The target is the nucleoside-triphosphatase H5T41_08580, or possibly one domain of it: MASDFKIKKNFLITGPPGIGKTTVITKVAKTLESECGGFYTTEVRIKGIRKGFKIITLDGMSGILADVSLCNAPKVGKYGVNLEDIERIAVASIEKAMITKKIVIIDEIGKMEVLSPSFRCAVIAALDSSKLVVGTIPEKGDPFFNKIREREDVEILVVSFNNRDDLPDFILQRLRKFLSADDQ

The starting design is a 72-residue minibinder: SQEEENEALREAILEELRQLRELAARRGKDDSVIQAAVEALFRMANGDPPDEVILQSLVRMLPILREVIERQ

Predicted complex (target, then binder):
């Protein structure tokens, strides 16, 4: 059957570290707060030195994504990755959002998170569903990222200093089209 | 065997999903959010062969869906 057209309902932001990807995502999530679930990540710094990353869910839970002090954990660069918190907090937030929300926030589909098979499965399930996905993804790395970038239902948005202040509204316009059609 | 256990779990999950879909319809809880959730969970459960990681995700998600349908 030849009806393979896929509507771009998944909006993934990419760009250099520190460019402001999380700020774009959190502005979108705050504007559509009641429609969104999932998680975002933030850096942890001590005296200006990055020591790790936290997971923060949209319903207020938090955990450790990675930290230099996690010596007995799998490593990405100098950071030990907290697989338990990825699964109990980040994956759980995706799973809950797929049940209770219209928009799933995933910041980030990243090198640390994909060490969890449960995380990989949750991301694919969300992308395959009728839910809207808004998230971030690295420009390169694990082949999993390329498979996601190549999906016909994914729109990749490259963040730059020139456009980052406009991207939240750009994404919101896209999401609102889906949300108002769903109301009809 | 693990394969036999996975298939039995998948069958139990599919039966629970069928019951939840019917329950949602009877309670008038078939709005677009719930319909999308049910469709997504059926798609996950019907993967072949059954994937243990996916099945465990479904085990975690089913109680959430039941609670949403039964609330109110």
């Amino acid at each position: 059957m030849a009806s393979d057209f896929k509507i771009k309902k998944n909006f993934l932001i990419t760009g250099p570290p520190g460019i402001g990807k999380t700020t774009v995502i959190t502005k979108v999530a705050k504007t559509l707060e009641s429609e969104c679930g999932g998680f975002y990540t933030t850096e942890v710094r001590i005296k200006g030195i990055r020591k790790g990353f936290k997971i923060i869910t949209l319903d207020g839970m938090s955990g450790i994504l990675a930290d230099v002090s996690l010596c007995n954990a799998p490593k990405v660069g100098k950071y030990g990755v907290n697989l338990e918190d990825i699964e109990r907090i980040a994956v759980a937030s995706i799973e809950k959002a797929m049940i209770t929300k219209k928009i799933v926030i995933i910041d980030e589909i990243g090198k640390m998170e994909v060490l969890s098979p449960s995380f990989r499965c949750a991301v694919i399930a969300a992308l395959d569903s009728s839910k809207l996905v808004v998230g971030t993804i690295p420009e390169k790395g694990d082949p999993f990222f390329n498979k996601i970038r190549e999906r016909e239902d994914v729109e990749i948005l490259v963040v730059s200093f020139n456009n980052r202040d406009d991207l939240p509204d750009f994404i919101l316009q896209r999401l609102r089209k889906f949300l108002s059609a769903d109301d009809q | 065997s693990q394969e036999e256990e996975n298939e039995a779990l998948r069958e139990a999950i599919l039966e629970e999903l069928r019951q939840l879909r019917e329950l949602a319809a009877r309670r008038g809880k078939d709005d677009s959010v719930i319909q999308a959730a049910v469709e997504a969970l059926f798609r996950m459960a019907n993967g072949d062969p059954p994937d243990e990681v996916i099945l465990q995700s479904l085990v975690r998600m089913l109680p959430i869906l039941r609670e949403v349908i039964e609330r109110q």

The site on the target runs along a helical stretch from Val91 to Thr100 and across the helical residues Pro117, Ser118, Cys121, Ala125 and Asp128. At one edge lie Asp182 and loops carrying Lys101, Lys102, Ser129, Ser130 and Lys131. The binder meets this surface with its second and third helices. Every structure and binding outcome described here is a computer prediction, and none has been measured.

The first trial, Ala37Ile, is predicted to impair binding severely. In the starting design, Ala37 on the binder's second helix rests its methyl group against the target's Ile99. With isoleucine there, the binder can no longer be placed reliably on the target. The likely reason is that the helix sits too close to accommodate a branched side chain, even a hydrophobic one.

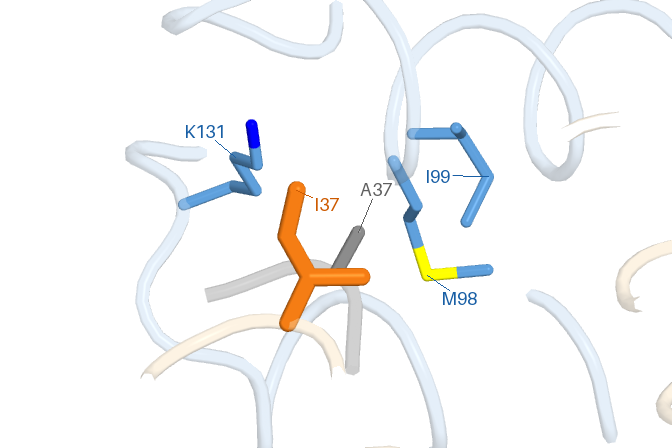
Ala37Ile beside the target's Met98, Ile99 and Lys131, with the old side chain in gray, the new one in orange and target residues in blue. The close-ups each come from a single predicted structure, whose polar contacts are dashed; some don't hold up in repeat predictions, and the text doesn't count them.

Next comes Ala36Glu + Val53Ile, which is a better predicted binder and becomes the running best. Ala36 only grazes the target's Ser130 and Lys131. Glutamate lies against both and forms salt bridges with Lys102 and Lys131, though it also brings its negative charge near the target's Asp182. The binder's Ser32 gains a hydrogen bond to Lys102. On the third helix, Ile53 covers the same target residues as valine did, Pro117, Ser118 and Cys121, with slightly more hydrocarbon. Either mutation could be responsible, and this trial cannot separate them.

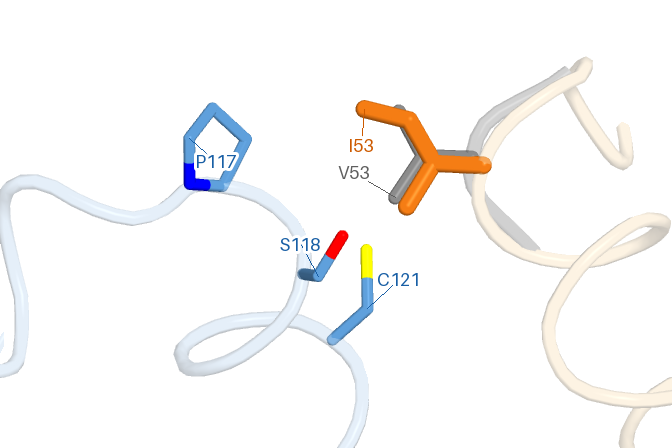
Val53Ile with the target's Pro117, Ser118 and Cys121.

Ile54Thr ranks about level with the running best and is not kept. Ile54 leans on the target's Cys121, which the smaller, more polar threonine hardly reaches. That contact seems to contribute little.

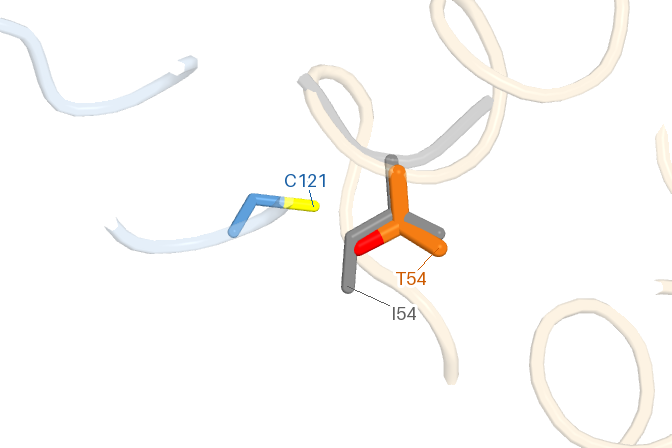
Ile54Thr next to the target's Cys121.

With Glu36Met, the design ranks far lower. Methionine still lies along the target's Ser130 and Lys131, but the salt bridges disappear, as does the hydrogen bond from the binder's Ser32 to Lys102. Relief from the repulsion with Asp182 evidently does not compensate. A long, greasy side chain may be a poor match for this charged edge.

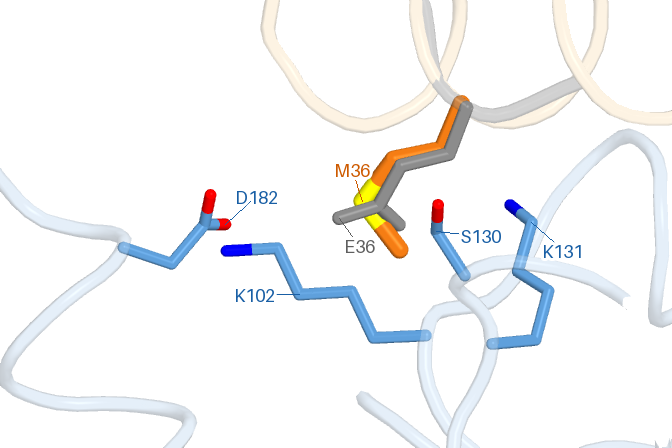
Glu36Met among the target's Lys102, Ser130, Lys131 and Asp182.

Ile53Trp is a poorer predicted binder than the running best. Tryptophan keeps contact with the target's Pro117 and Cys121 but loses Ser118. Its broad, rigid ring probably follows this patch less closely than a compact aliphatic side chain does.

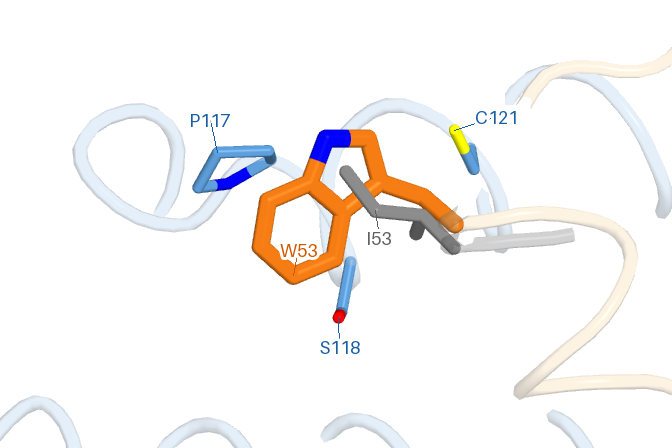
Ile53Trp against the target's Pro117, Ser118 and Cys121.

Predicted binding falls sharply with Ile64Gly. Ile64, on the third helix, starts out nestled against the target's Lys96 and Ile99, and without its side chain no dependable arrangement of the complex emerges. Glycine removes hydrophobic surface and also makes a helix more flexible, and both effects could matter.

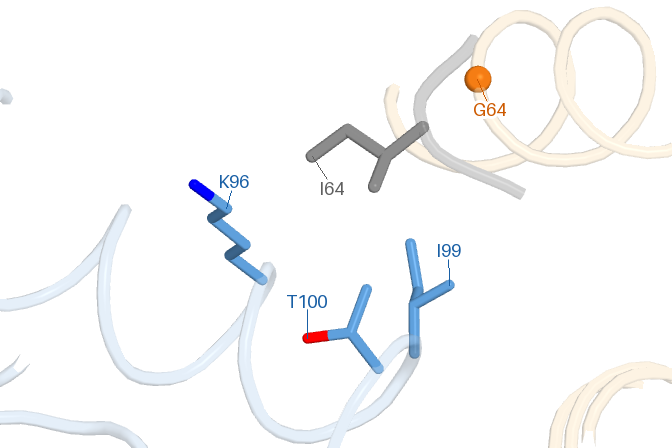
Ile64Gly near the target's Lys96, Ile99 and Thr100.

Ala37Leu ranks far below the running best. The alanine's close contact with the target's Ile99 gives way to a complex too uncertain to interpret. Leucine branches farther from the backbone than isoleucine and suits helices well, so the similar result points to bulk as the problem.

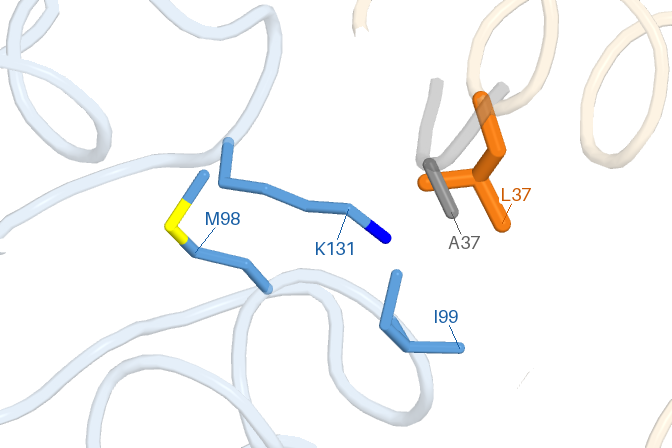
Ala37Leu beside the target's Met98, Ile99 and Lys131.

Leu65Gln is predicted to impair binding greatly. Leu65 is another of the binder's hydrophobic residues gathered around the target's Ile99, and with glutamine the position of the binder becomes uncertain. A polar amide is plausibly costly here, since the isoleucine side chain offers it no hydrogen-bonding partner.

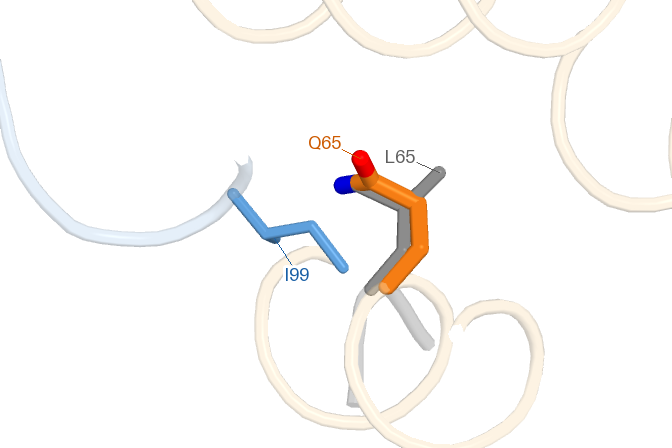
Leu65Gln facing the target's Ile99.

Glu5Arg is predicted to improve binding greatly, and it joins the running best. Position 5 is on the binder's first helix, and neither glutamate nor arginine there makes steady contact with the target, so the contacts do not explain the gain. Reversing a charge in this glutamate-rich stretch might affect the binder's own fold or its overall electrostatics, but that is conjecture.

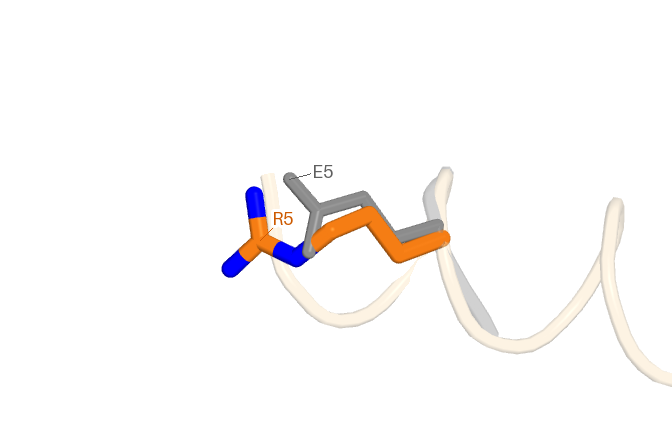
Glu5Arg, with no target residue close enough to be drawn.

The design carrying Glu36Thr ranks lower than the running best. Threonine stays against the target's Ser130 and Lys131 and makes a hydrogen bond to Lys131. It gives up the glutamate's salt bridges, however, and the binder's Ser32 again loses its bond to Lys102. In this version of the design, a neutral hydrogen bond seems only a partial substitute for those interactions.

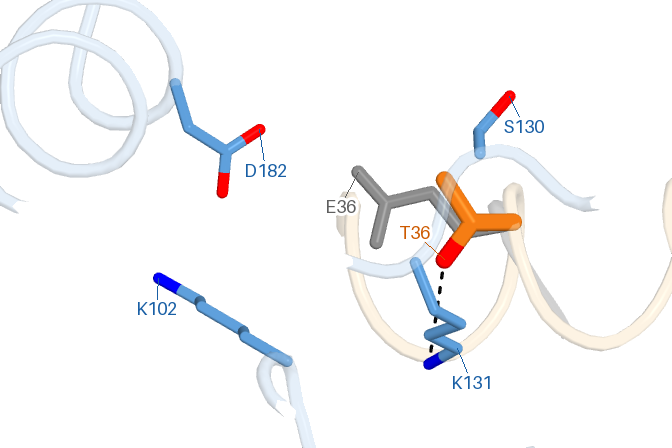
Glu36Thr with the target's Lys102, Ser130, Lys131 and Asp182.

Ala40Leu makes a much poorer predicted binder. Ala40, a turn along the second helix from position 37, just brushes the target's Met98 and Ser129. Leucine presses against both, and the binder's Ile64 renews an earlier contact with Lys96. Elsewhere on the second helix, though, Ser32 loses its hydrogen bond to Lys102, Val33 loses its backbone hydrogen bond to Lys131, and Glu36 no longer lies against Lys131. The larger side chain appears to gain local contact by levering the helix away from the target's loops.

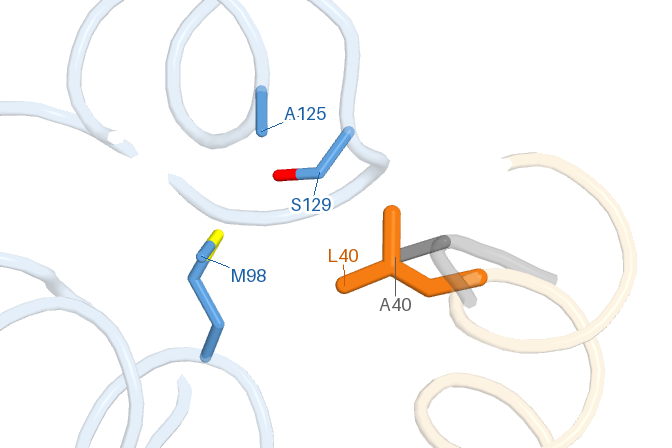
Ala40Leu near the target's Met98, Ala125 and Ser129.

Leu65Ile also ranks far lower. Isoleucine touches the target's Ile99 just as leucine does, so the contacts offer no explanation. Taken with the glutamine result, this suggests that the position needs leucine's shape as well as its hydrophobicity. Branching next to the backbone may fit less well into the helix or against its neighbours.

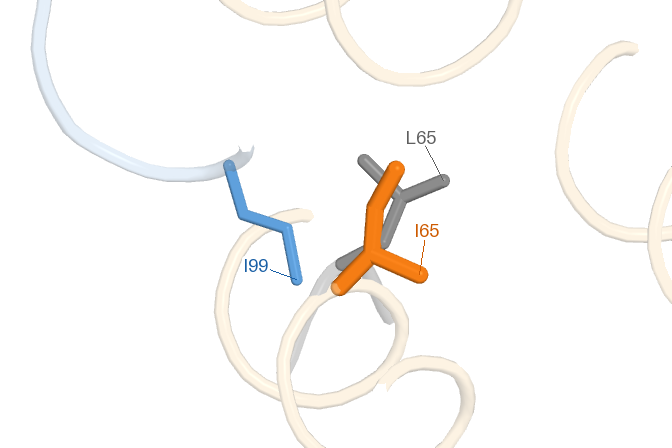
Leu65Ile facing the target's Ile99.

Ala37Gly is predicted to improve binding and becomes the new running best. Where alanine rested on the target's Ile99, glycine makes only glancing contact with Met98, Ile99 and Lys131. Meanwhile, the binder's Val33 reaches Lys101, and Ile64 settles against Lys96. Removing the methyl group probably lets the helix seat more closely, enough to outweigh glycine's usual cost in a helix. The same tight fit would account for the results with isoleucine and leucine.

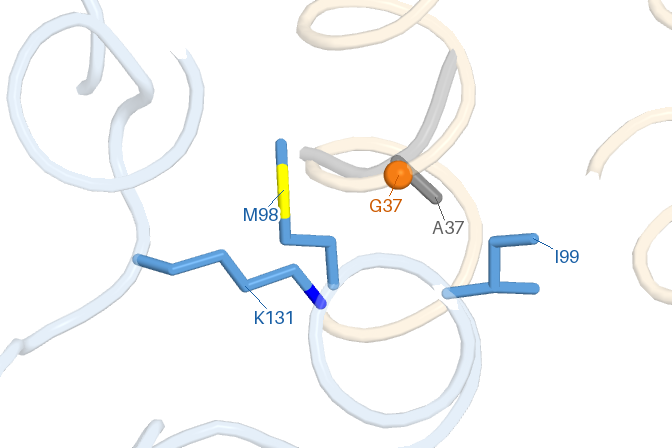
Ala37Gly beside the target's Met98, Ile99 and Lys131.

Glu36Ala leaves predicted binding essentially unchanged, and the running best keeps its glutamate. In the Gly37 design, Glu36 no longer forms its salt bridges, and simply lies against the target's Lys131 with its charge close to Asp182. Alanine preserves the Lys131 contact and removes the repulsion. The value of glutamate therefore seems to depend on how the helix sits, which would explain why replacing it was costly earlier and neutral now.

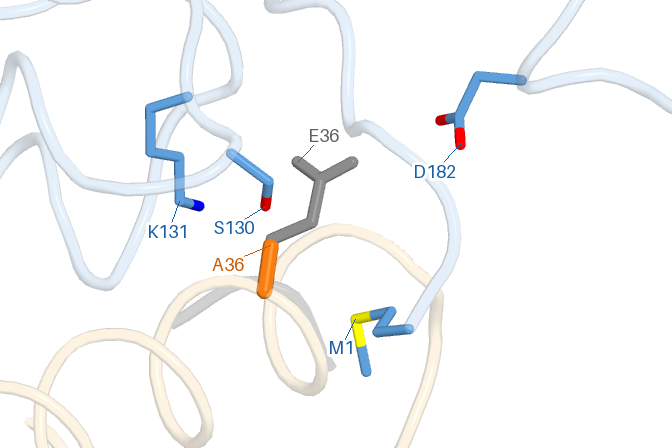
Glu36Ala with the target's Met1, Ser130, Lys131 and Asp182.

Glu36Ser + Met61Arg is a far poorer predicted binder. Beforehand, Glu36 touches the target's Lys131, while Met61 on the third helix spreads across Glu95, Met98 and Ile99. Afterwards, the binder has no well-defined place on the target. Arginine is the likelier cause, because it puts a charge into a largely hydrophobic contact and position 36 has just tolerated alanine. Neither mutation is tested alone, however, so the cause remains uncertain.

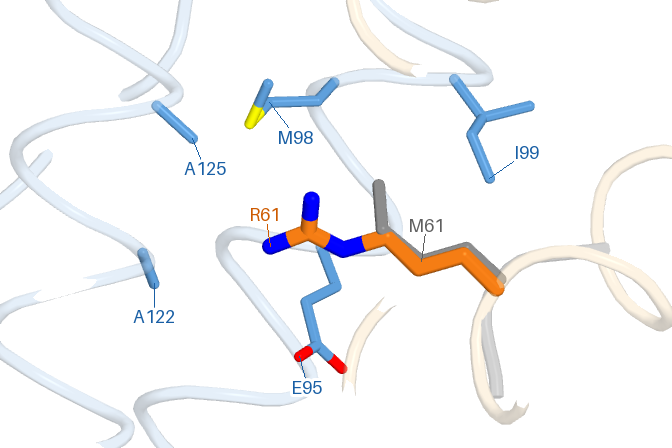
Met61Arg among the target's Glu95, Met98, Ile99, Ala122 and Ala125.

The best design overall carries Glu5Arg + Ala36Glu + Ala37Gly + Val53Ile. It ranks far higher than the starting design, and its interface is predicted with confidence.

Its sequence is: SQEERNEALREAILEELRQLRELAARRGKDDSVIQEGVEALFRMANGDPPDEIILQSLVRMLPILREVIERQ

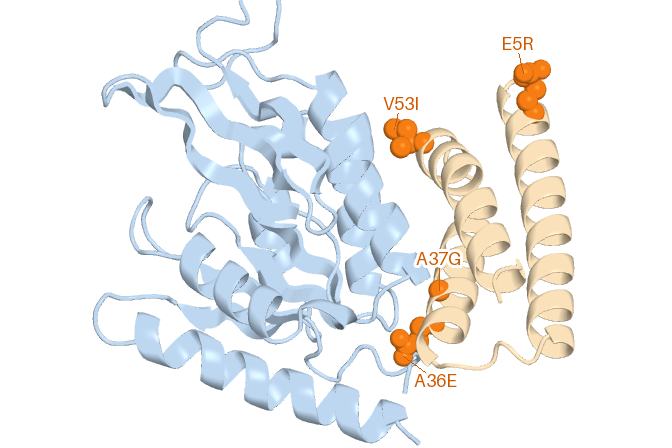
The whole final complex, with the target in pale blue, the binder in pale orange and the side chains that differ from the start as orange spheres.

For this target, the predictions favor a hydrophobic cluster around its Ile99, supplied by the binder's Met61, Ile64 and Leu65. Leucine is preferred at 65 over both an isomer and a polar replacement, and 64 needs its side chain. The facing stretch of the second helix does best when it stays small, with glycine at 37 and alanine at 40. Against the target's Pro117, Ser118 and Cys121, binder position 53 prefers isoleucine to tryptophan, while 54 tolerates threonine.

Around that core, the best design retains polar contacts that were never tested directly: the binder's Ser57 and Arg60 with the target's Glu95, Arg43 with the backbone of Asp128, Ser32 with Asp182, and the Val33 backbone with Lys131. Binder position 36 favors glutamate over methionine or threonine when it can pair with the target's lysines, though alanine serves about as well alongside Gly37. Away from the interface, arginine at 5 is strongly favored for reasons that remain unclear. The changes to avoid are added bulk at 37 or 40, and any that strip hydrophobic cover from the target's Ile99 on the third helix or, probably, bury a charge there.